# Nanobody mutations against an archaeal glutaredoxin domain-containing protein

The target is a glutaredoxin domain-containing protein from Archaea, possibly just one domain of it.

Target sequence: MRPIGFLKDDSVTMTAQTVRAQTKPLKRYWRLKTLEKFQQLLEECETDFLLFTQTVCPYCTLAKRTLDWKGLTYTVVNFDHEGDLRFDVVRETGHRTVPICYDIRGDEPIFVGGSDHLLKYL

Starting nanobody, numbered sequentially along the chain: QVQLQESGGGLVQAGGSLRLSCAASGNTSGDLLVGWYRQAPGKEREFVAGIFETLSLYADSVKGRFTISRDNAKNTVYLQMNSLKPEDTAVYYCAAVDLQTDEEYWGQGTQVTVSS

This is the structural model for those sequences.
């Protein structure tokens, strides 16, 4: 029933030891799947830039307009629509706020940072 | 609604300087991204410079010669244009974006003519 072994009524629960063994691989599997989605977005992006945003985001608007000013194209991935993706992107970049900006123009994606980094980068 | 009024255009000799002003009025309490564009005869409108708070961005053709700045007390953005060249001749437009609403506003334009 549970890992401490006192409750032998198993009609509705698994043991905590069994539950932990199953949830750890599932959490790692889920993280690997969302990391693959993040990497796929970077690899498949055909625009000059890729932006990770959220719905109410004035600095995301600043990033979009800055790219418009330079005549650069961009793809928007909204974290409010891709909830599980945010954790992996933040973990990979170390950047906790939106927007998170990538330059896709070269052979490899370049992490640029937020809007203040983007303005200096351009 | 935001209204933009440009001023400071005129005729100047090559190597000279001008300062353009863009005064914003109306509902200006939001986060405004303000920029300058220019359009020479027979050419497409092109970006010149933009400012948000202390962050500024310049077209490559004007870096080092033009400086954009903001006076928040006057709700006015300036474009200091130094070392002017005949190719800087254009109508200069002020534009603003309300970053909260993504709404865009344009001024009427001011002529800058640089003679050789």
């Amino acid at each position: 029933m549970r890992p401490i072994g006192f409750l032998k009524d198993d009609s509705v629960t698994m043991t905590a030891q069994t539950v932990r063994a199953q949830t750890k691989p599932l959490k790692r599997y889920w993280r690997l799947k969302t990391l693959e989605k993040f990497q796929q977005l970077l690899e498949e992006c055909e625009t000059d830039f890729l932006l990770f945003t959220q719905t109410v985001c004035p600095y995301c608007t600043l990033a979009k307009r800055t790219l418009d000013w330079k005549g650069l194209t961009y793809t928007v991935v909204n974290f409010d629509h891709e909830g599980d993706l945010r954790f992996d992107v933040v973990r990979e970049t170390g950047h906790r706020t939106v927007p998170i900006c990538y330059d896709i123009r070269g052979d490899e994606p370049i992490f640029v940072g937020g809007s203040d980094h983007l303005l200096k980068y351009l | 609604q935001v209204q933009l009024q440009e001023s400071g255009g005129g005729l100047v000799q090559a190597g000279g300087s001008l300062r353009l002003s863009c005064a914003a009025s109306g509902n200006t309490s939001g986060d405004l991204l303000v920029g300058w564009y220019r359009q020479a005869p027979g050419k497409e409108r092109e970006f010149v410079a933009g400012i948000f708070e202390t962050l500024s961005l310049y077209a490559d053709s004007v870096k080092g010669r033009f400086t954009i700045s903001r006076d928040n007390a006057k709700n006015t953005v300036y474009l200091q244009m130094n070392s002017l060249k005949p190719e800087d001749t254009a109508v200069y437009y002020c534009a603003a974006v309300d970053l909260q609403t993504d709404e865009e506003y344009w001024g009427q334009g001011t002529q800058v003519t640089v003679s050789s």

All structures and outcomes here are computed, and none has been confirmed by experiment.

## The CDR2 and CDR3 loops

Step 1. What does Y58→R in CDR2 do to the starting design, the first baseline?

Prediction: The mutation is harmless, and the baseline stays. Y58 makes a backbone hydrogen bond with target K70, whereas arginine only grazes that lysine. The bond therefore seems dispensable.

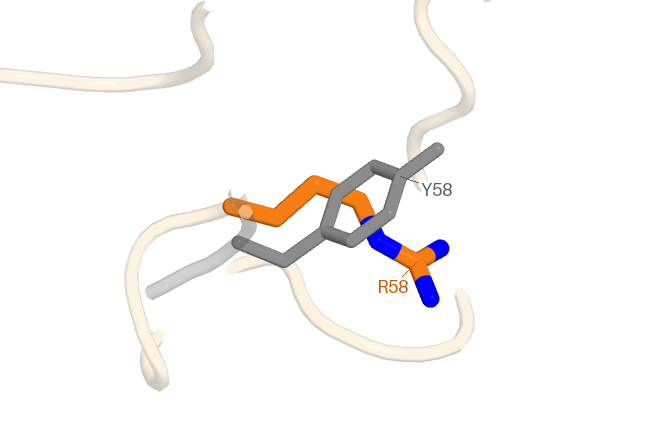
Y58→R, with no target residue near enough to draw; close-ups show old side chains in gray, new ones in orange and target residues in blue. The close-ups each come from a single predicted structure, whose polar contacts are dashed; only those that persist from model to model count as bonds in the text.

Step 2. How does V97→T/L99→F in CDR3 fare?

Prediction: Computed binding goes down, and the pair is dropped. In the baseline, V97 rests against target R65, and L99 against P58, T61 and L62. The variant has no reliable placement, so either the added polarity at 97 or the bulkier ring at 99 could be responsible.

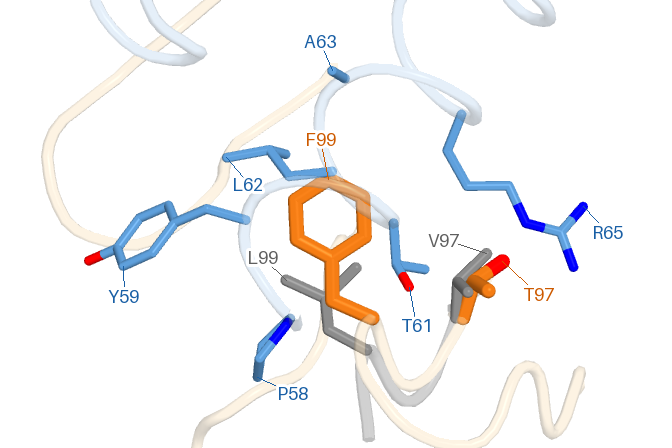
V97→T/L99→F overlaid on the baseline pose, with target P58, Y59, T61, L62, A63 and R65.

Step 3. What follows from F52→L/D102→R, in CDR2 and CDR3?

Prediction: The variant scores below the baseline and is set aside. F52 covers target Y59 and L62, while D102 holds R65 through a salt bridge and a backbone hydrogen bond. Arginine would put like charges together, and leucine offers less surface than phenylalanine. Both are plausible costs, but the modelled complex is too uncertain to check them.

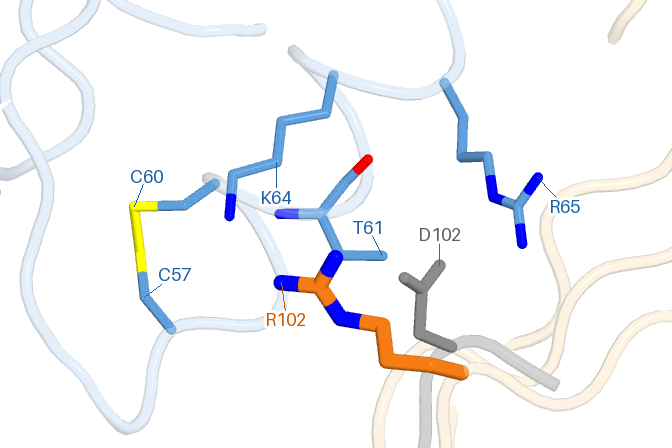
D102→R overlaid on the baseline pose, with target C57, C60, T61, K64 and R65.

## Around target L62 and W69

Step 4. What happens with G50→Y/L99→T, in CDR2 and CDR3?

Prediction: Computed binding is about level, so the baseline stands. G50 hardly reaches target W69, but tyrosine lies against L62 and W69 and hydrogen-bonds to T66. T99 keeps P58 and T61, adds a backbone hydrogen bond with T61 and lets go of L62.

The binder also shifts. Its F52 reaches target P58, and its E53 contacts and hydrogen-bonds to Y59, while its L57 leaves K70 and L122 and its Y58 loses the bond to K70. Gains and losses appear to cancel.

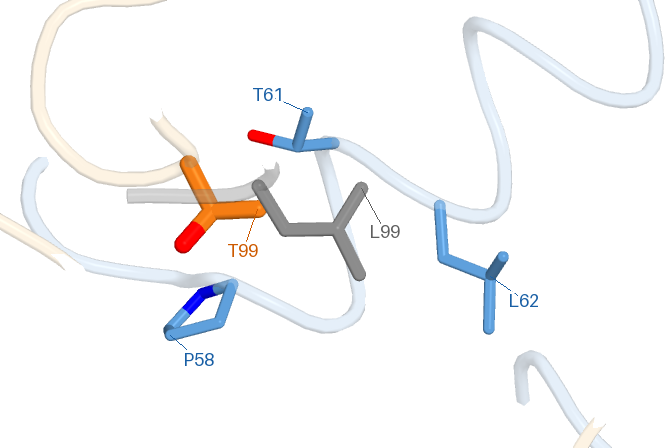
L99→T beside target P58, T61 and L62.

Step 5. How does L55→F/V97→W, in CDR2 and CDR3, compare?

Prediction: The pair is harmless but is not adopted. L55 touches target D116 and L119, and phenylalanine keeps only L119. W97 meets target R65 as valine does. Binder D102 gains a salt bridge with target K64, but F52 loses target Y59, L57 loses L122 and Y58 loses its bond to K70. Both rings seem to fit without net benefit.

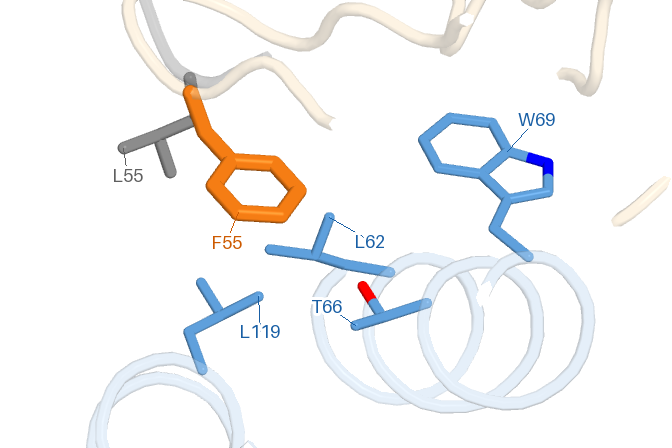
L55→F with the old binder overlaid on the new pose, near target L62, T66, W69 and L119.

Step 6. What if F52→L/L99→F are combined?

Prediction: The combination is harmful and is discarded. With no dependable pose, it is unclear what becomes of the contacts of F52 with target Y59 and L62, or of L99 with P58, T61 and L62. Swapping ring and branched chain preserves hydrophobicity, which suggests that shape matters at one or both sites.

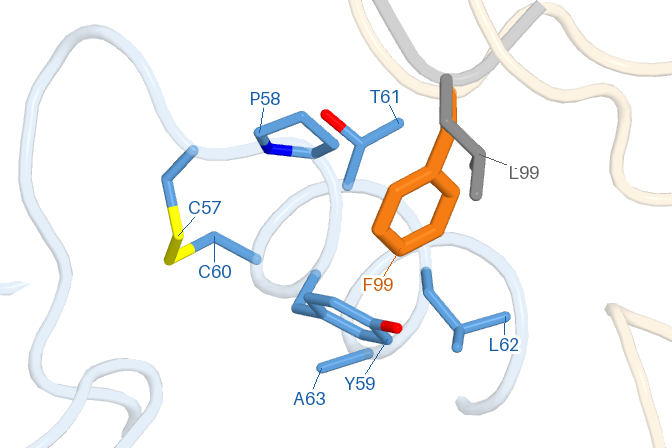
L99→F overlaid on the baseline pose, with target C57, P58, Y59, C60, T61, L62 and A63.

Step 7. What is the effect of V34→L/L57→Y, in CDR1 and CDR2?

Prediction: Computed binding falls, leaving the baseline in place. V34 only brushes target W69, whereas L57 nestles among W69, K70 and L122. Both replacements are larger and might crowd the interface or the nanobody itself, though the variant's position on the target is unresolved.

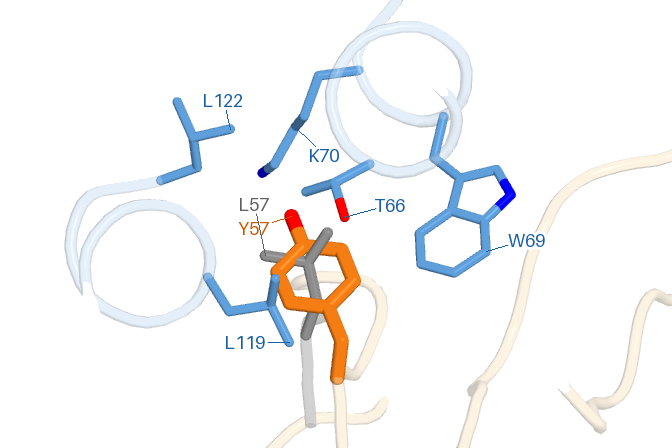
L57→Y among target T66, W69, K70, L119 and L122.

Step 8. How does E53→K/L99→M, in CDR2 and CDR3, perform?

Prediction: It scores below the baseline and is not kept. E53 has only marginal contact with target Y59, so the contacts say little about reversing its charge. Methionine is more flexible than leucine and may fit target P58, T61 and L62 less snugly. No trustworthy pose emerges to separate these possibilities.

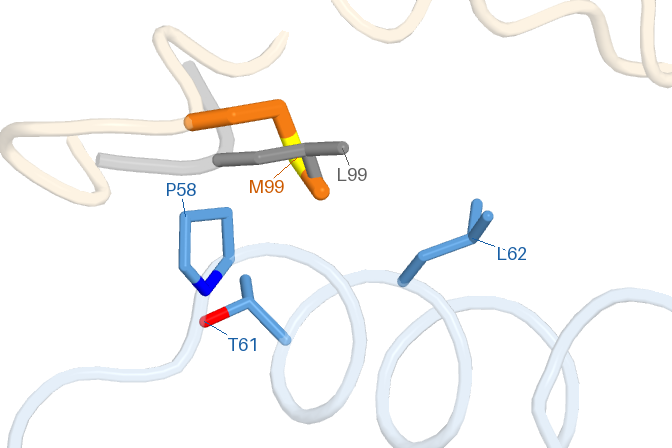
L99→M beside target P58, T61 and L62.

Step 9. What comes of G50→A/L99→S?

Prediction: The pair is harmful, and the baseline is unchanged. The model cannot settle on a complex. Serine removes most of the hydrophobic surface that L99 presents to target P58, T61 and L62. In step 4, Y50 may have compensated for a small residue at 99 by reaching L62, which alanine is probably too short to do.

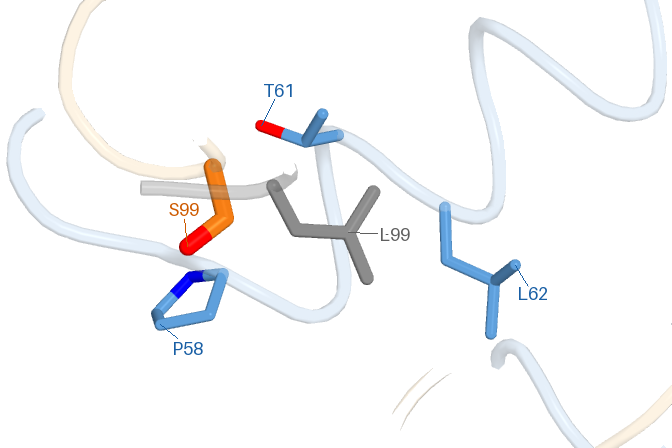
L99→S beside target P58, T61 and L62.

Step 10. What about F52→L/L57→Y, both in CDR2?

Prediction: Computed binding drops, and neither mutation is retained. The pair shrinks the side chain facing target Y59 and L62 and enlarges the one facing W69, K70 and L122, and the resulting pose is uncertain. Both mutations recur in weaker variants, but neither is tested alone.

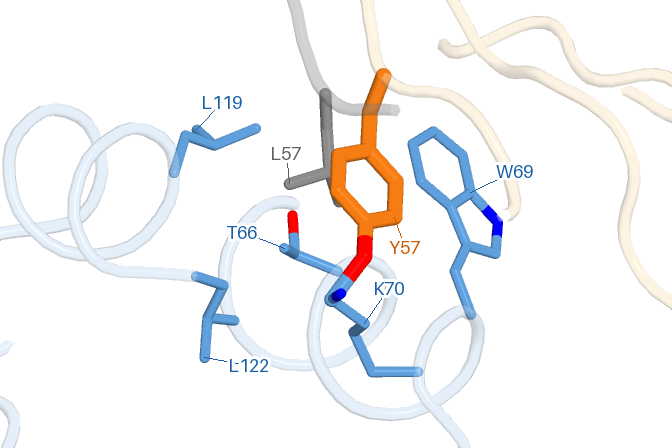
L57→Y with target T66, W69, K70, L119 and L122.

## Target R65 and the helix bearing L119

Step 11. What does E104→Y in CDR3 do?

Prediction: Computed binding goes up sharply, and this becomes the baseline. E104 forms a salt bridge with target R65, and tyrosine lies against that arginine instead. Binder L55 gains target K120 and Q100 gains P58, while V97 loses R65 and D102 loses its backbone bond to it.

An aromatic ring can engage both the flat charged end of arginine and its carbon chain. With D102 still supplying a salt bridge, a ring probably offers more than a second acid.

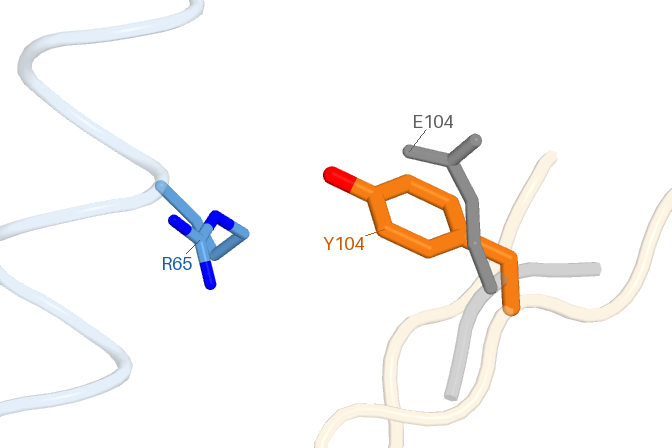
E104→Y beside target R65.

Step 12. How does L55→D/S56→W in CDR2 fare?

Prediction: The variant scores far below the baseline and is dropped. L55 now touches target D116, L119 and K120, while S56 has no persistent contact. Aspartate would bring a negative charge near D116 and the hydrophobic L119, and tryptophan might disturb the loop. Without a credible pose, both explanations remain guesses.

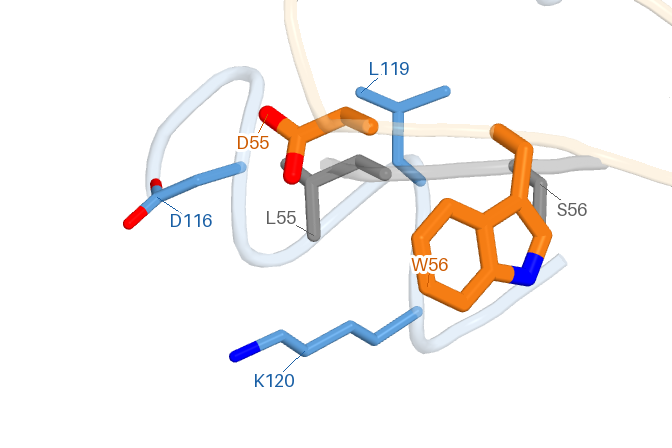
L55→D/S56→W near target D116, L119 and K120.

Step 13. What results from D31→T/L55→H, in CDR1 and CDR2?

Prediction: The pair is helpful and is carried forward. Position 31 makes no lasting target contact before or after. H55 keeps target L119 and K120 but gives up D116. Binder L57 trades target K70 for T66, L99 adds a backbone hydrogen bond with T61, and binder K63 no longer sits near the like charge of target K70.

Histidine may suit this partly polar site by combining a flat surface with hydrogen-bonding groups, although D31→T could share the credit.

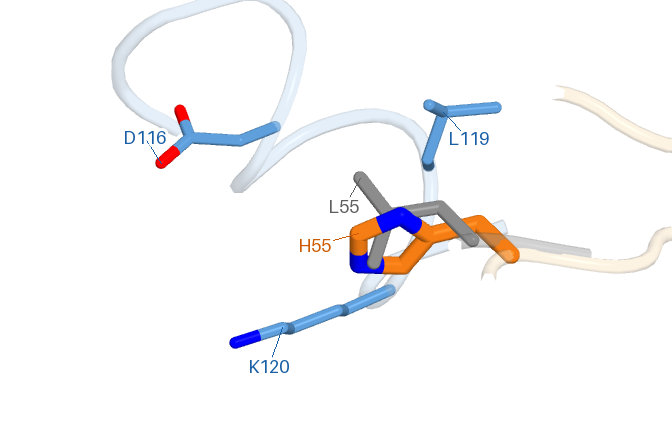
L55→H near target D116, L119 and K120.

## The loops flanking target P58 to K70

Step 14. What does L99→S do on its own?

Prediction: Computed binding goes down steeply, so leucine stays. Serine retains target P58, T61 and the backbone bond with T61, but loses L62. Binder H55 moves from target K120 to L62, L57 loses L122 and Y58 loses its bond to K70. Binder E53 gains a hydrogen bond to target Y59, while binder K63 again approaches K70.

This isolated mutation suggests that hydrophobic coverage of L62 from position 99 helps seat the whole interface.

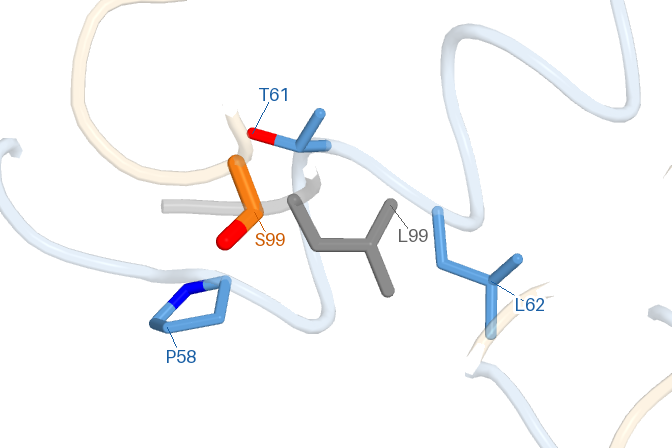
L99→S with target P58, T61 and L62.

Step 15. What happens with G50→E/L57→I in CDR2?

Prediction: The pair is strongly harmful and is rejected, with no convincing complex modelled. Glutamate would place a charge beside target W69, where tyrosine is tolerated in step 4. Isoleucine branches closer to the backbone and may not reproduce the fit of L57 against target T66, W69, L119 and L122. Either could account for the loss.

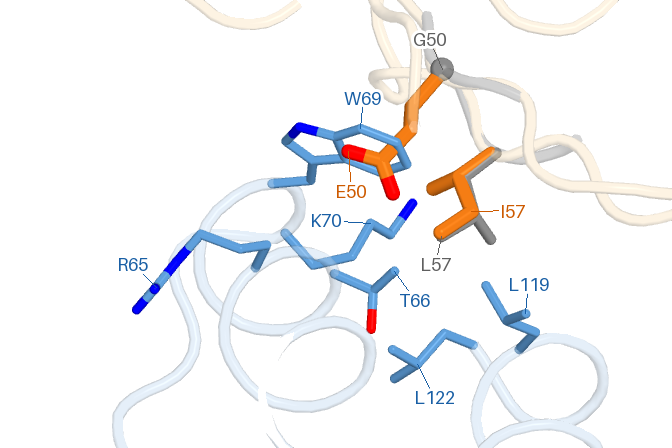
G50→E/L57→I overlaid on the baseline pose, with target R65, T66, W69, K70, L119 and L122.

Step 16. How does G50→W/L99→Y compare?

Prediction: It scores far below the baseline, which stays. The variant's binding mode is undetermined. Step 4 shows room for a ring near target W69, but there position 99 shrinks and the binder shifts. Here both positions grow, which may overfill the space around target L62.

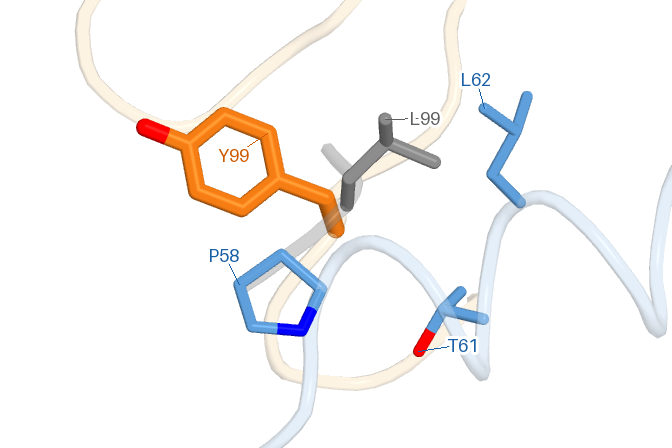
L99→Y overlaid on the baseline pose, with target P58, T61 and L62.

Step 17. What is the effect of S56→G/D98→V, in CDR2 and CDR3?

Prediction: Computed binding goes up, and both mutations are kept. Neither position contacts the target consistently, before or after. However, binder F52 now reaches target L119, and H55 hydrogen-bonds to the backbone of L119. The effect seems indirect, perhaps because glycine lets CDR2 adjust, but the contacts cannot show which mutation is responsible.

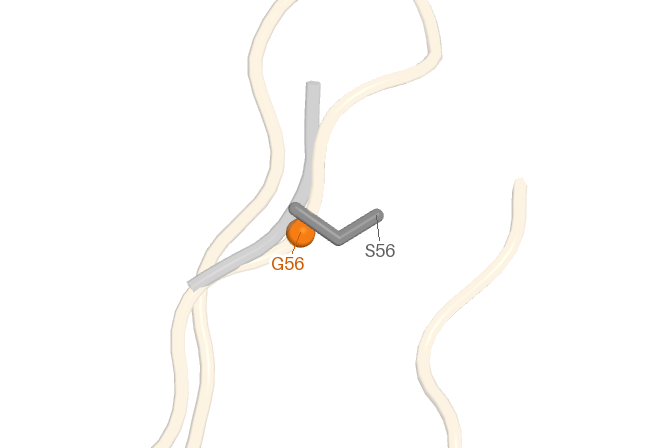
S56→G, with no target residue near enough to draw.

## What this target wants from a binder

The best design carries D31→T/L55→H/S56→G/D98→V/E104→Y. It scores far above the start and has a confidently predicted interface.

Final nanobody: QVQLQESGGGLVQAGGSLRLSCAASGNTSGTLLVGWYRQAPGKEREFVAGIFETHGLYADSVKGRFTISRDNAKNTVYLQMNSLKPEDTAVYYCAAVVLQTDEYYWGQGTQVTVSS

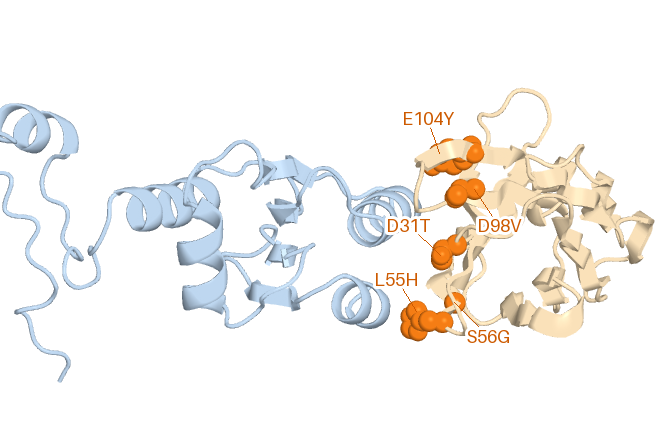
The final complex, with the target pale blue, the binder pale orange and side chains that differ from the start as orange spheres.

The predictions favor hydrophobic coverage of the target's helical surface from P58 to K70. Binder L99 against P58, T61 and L62 has the most direct support, and F52 covers Y59, L62 and L119. Binder L57 meets target T66, W69 and L122, although it, like F52, is only ever changed in pairs. The unmutated L33 touches target L62, R65 and W69, and framework residues Y37 and F47 also hold W69, through a hydrogen bond and a nonpolar contact respectively.

At target R65, the predictions favor an aromatic ring at binder position 104 alongside the acid at 102. Near target L119 and K120, they favor histidine at 55 and glycine at 56, each introduced with a partner mutation. Position 58 appears more permissive.

The clearest thing to avoid is serine at 99. With less certainty, because the mutations come in pairs, the predictions also disfavor rings or methionine at 99, leucine at 52, tyrosine or isoleucine at 57, acids at 50 or 55, tryptophan at 56 and arginine at 102.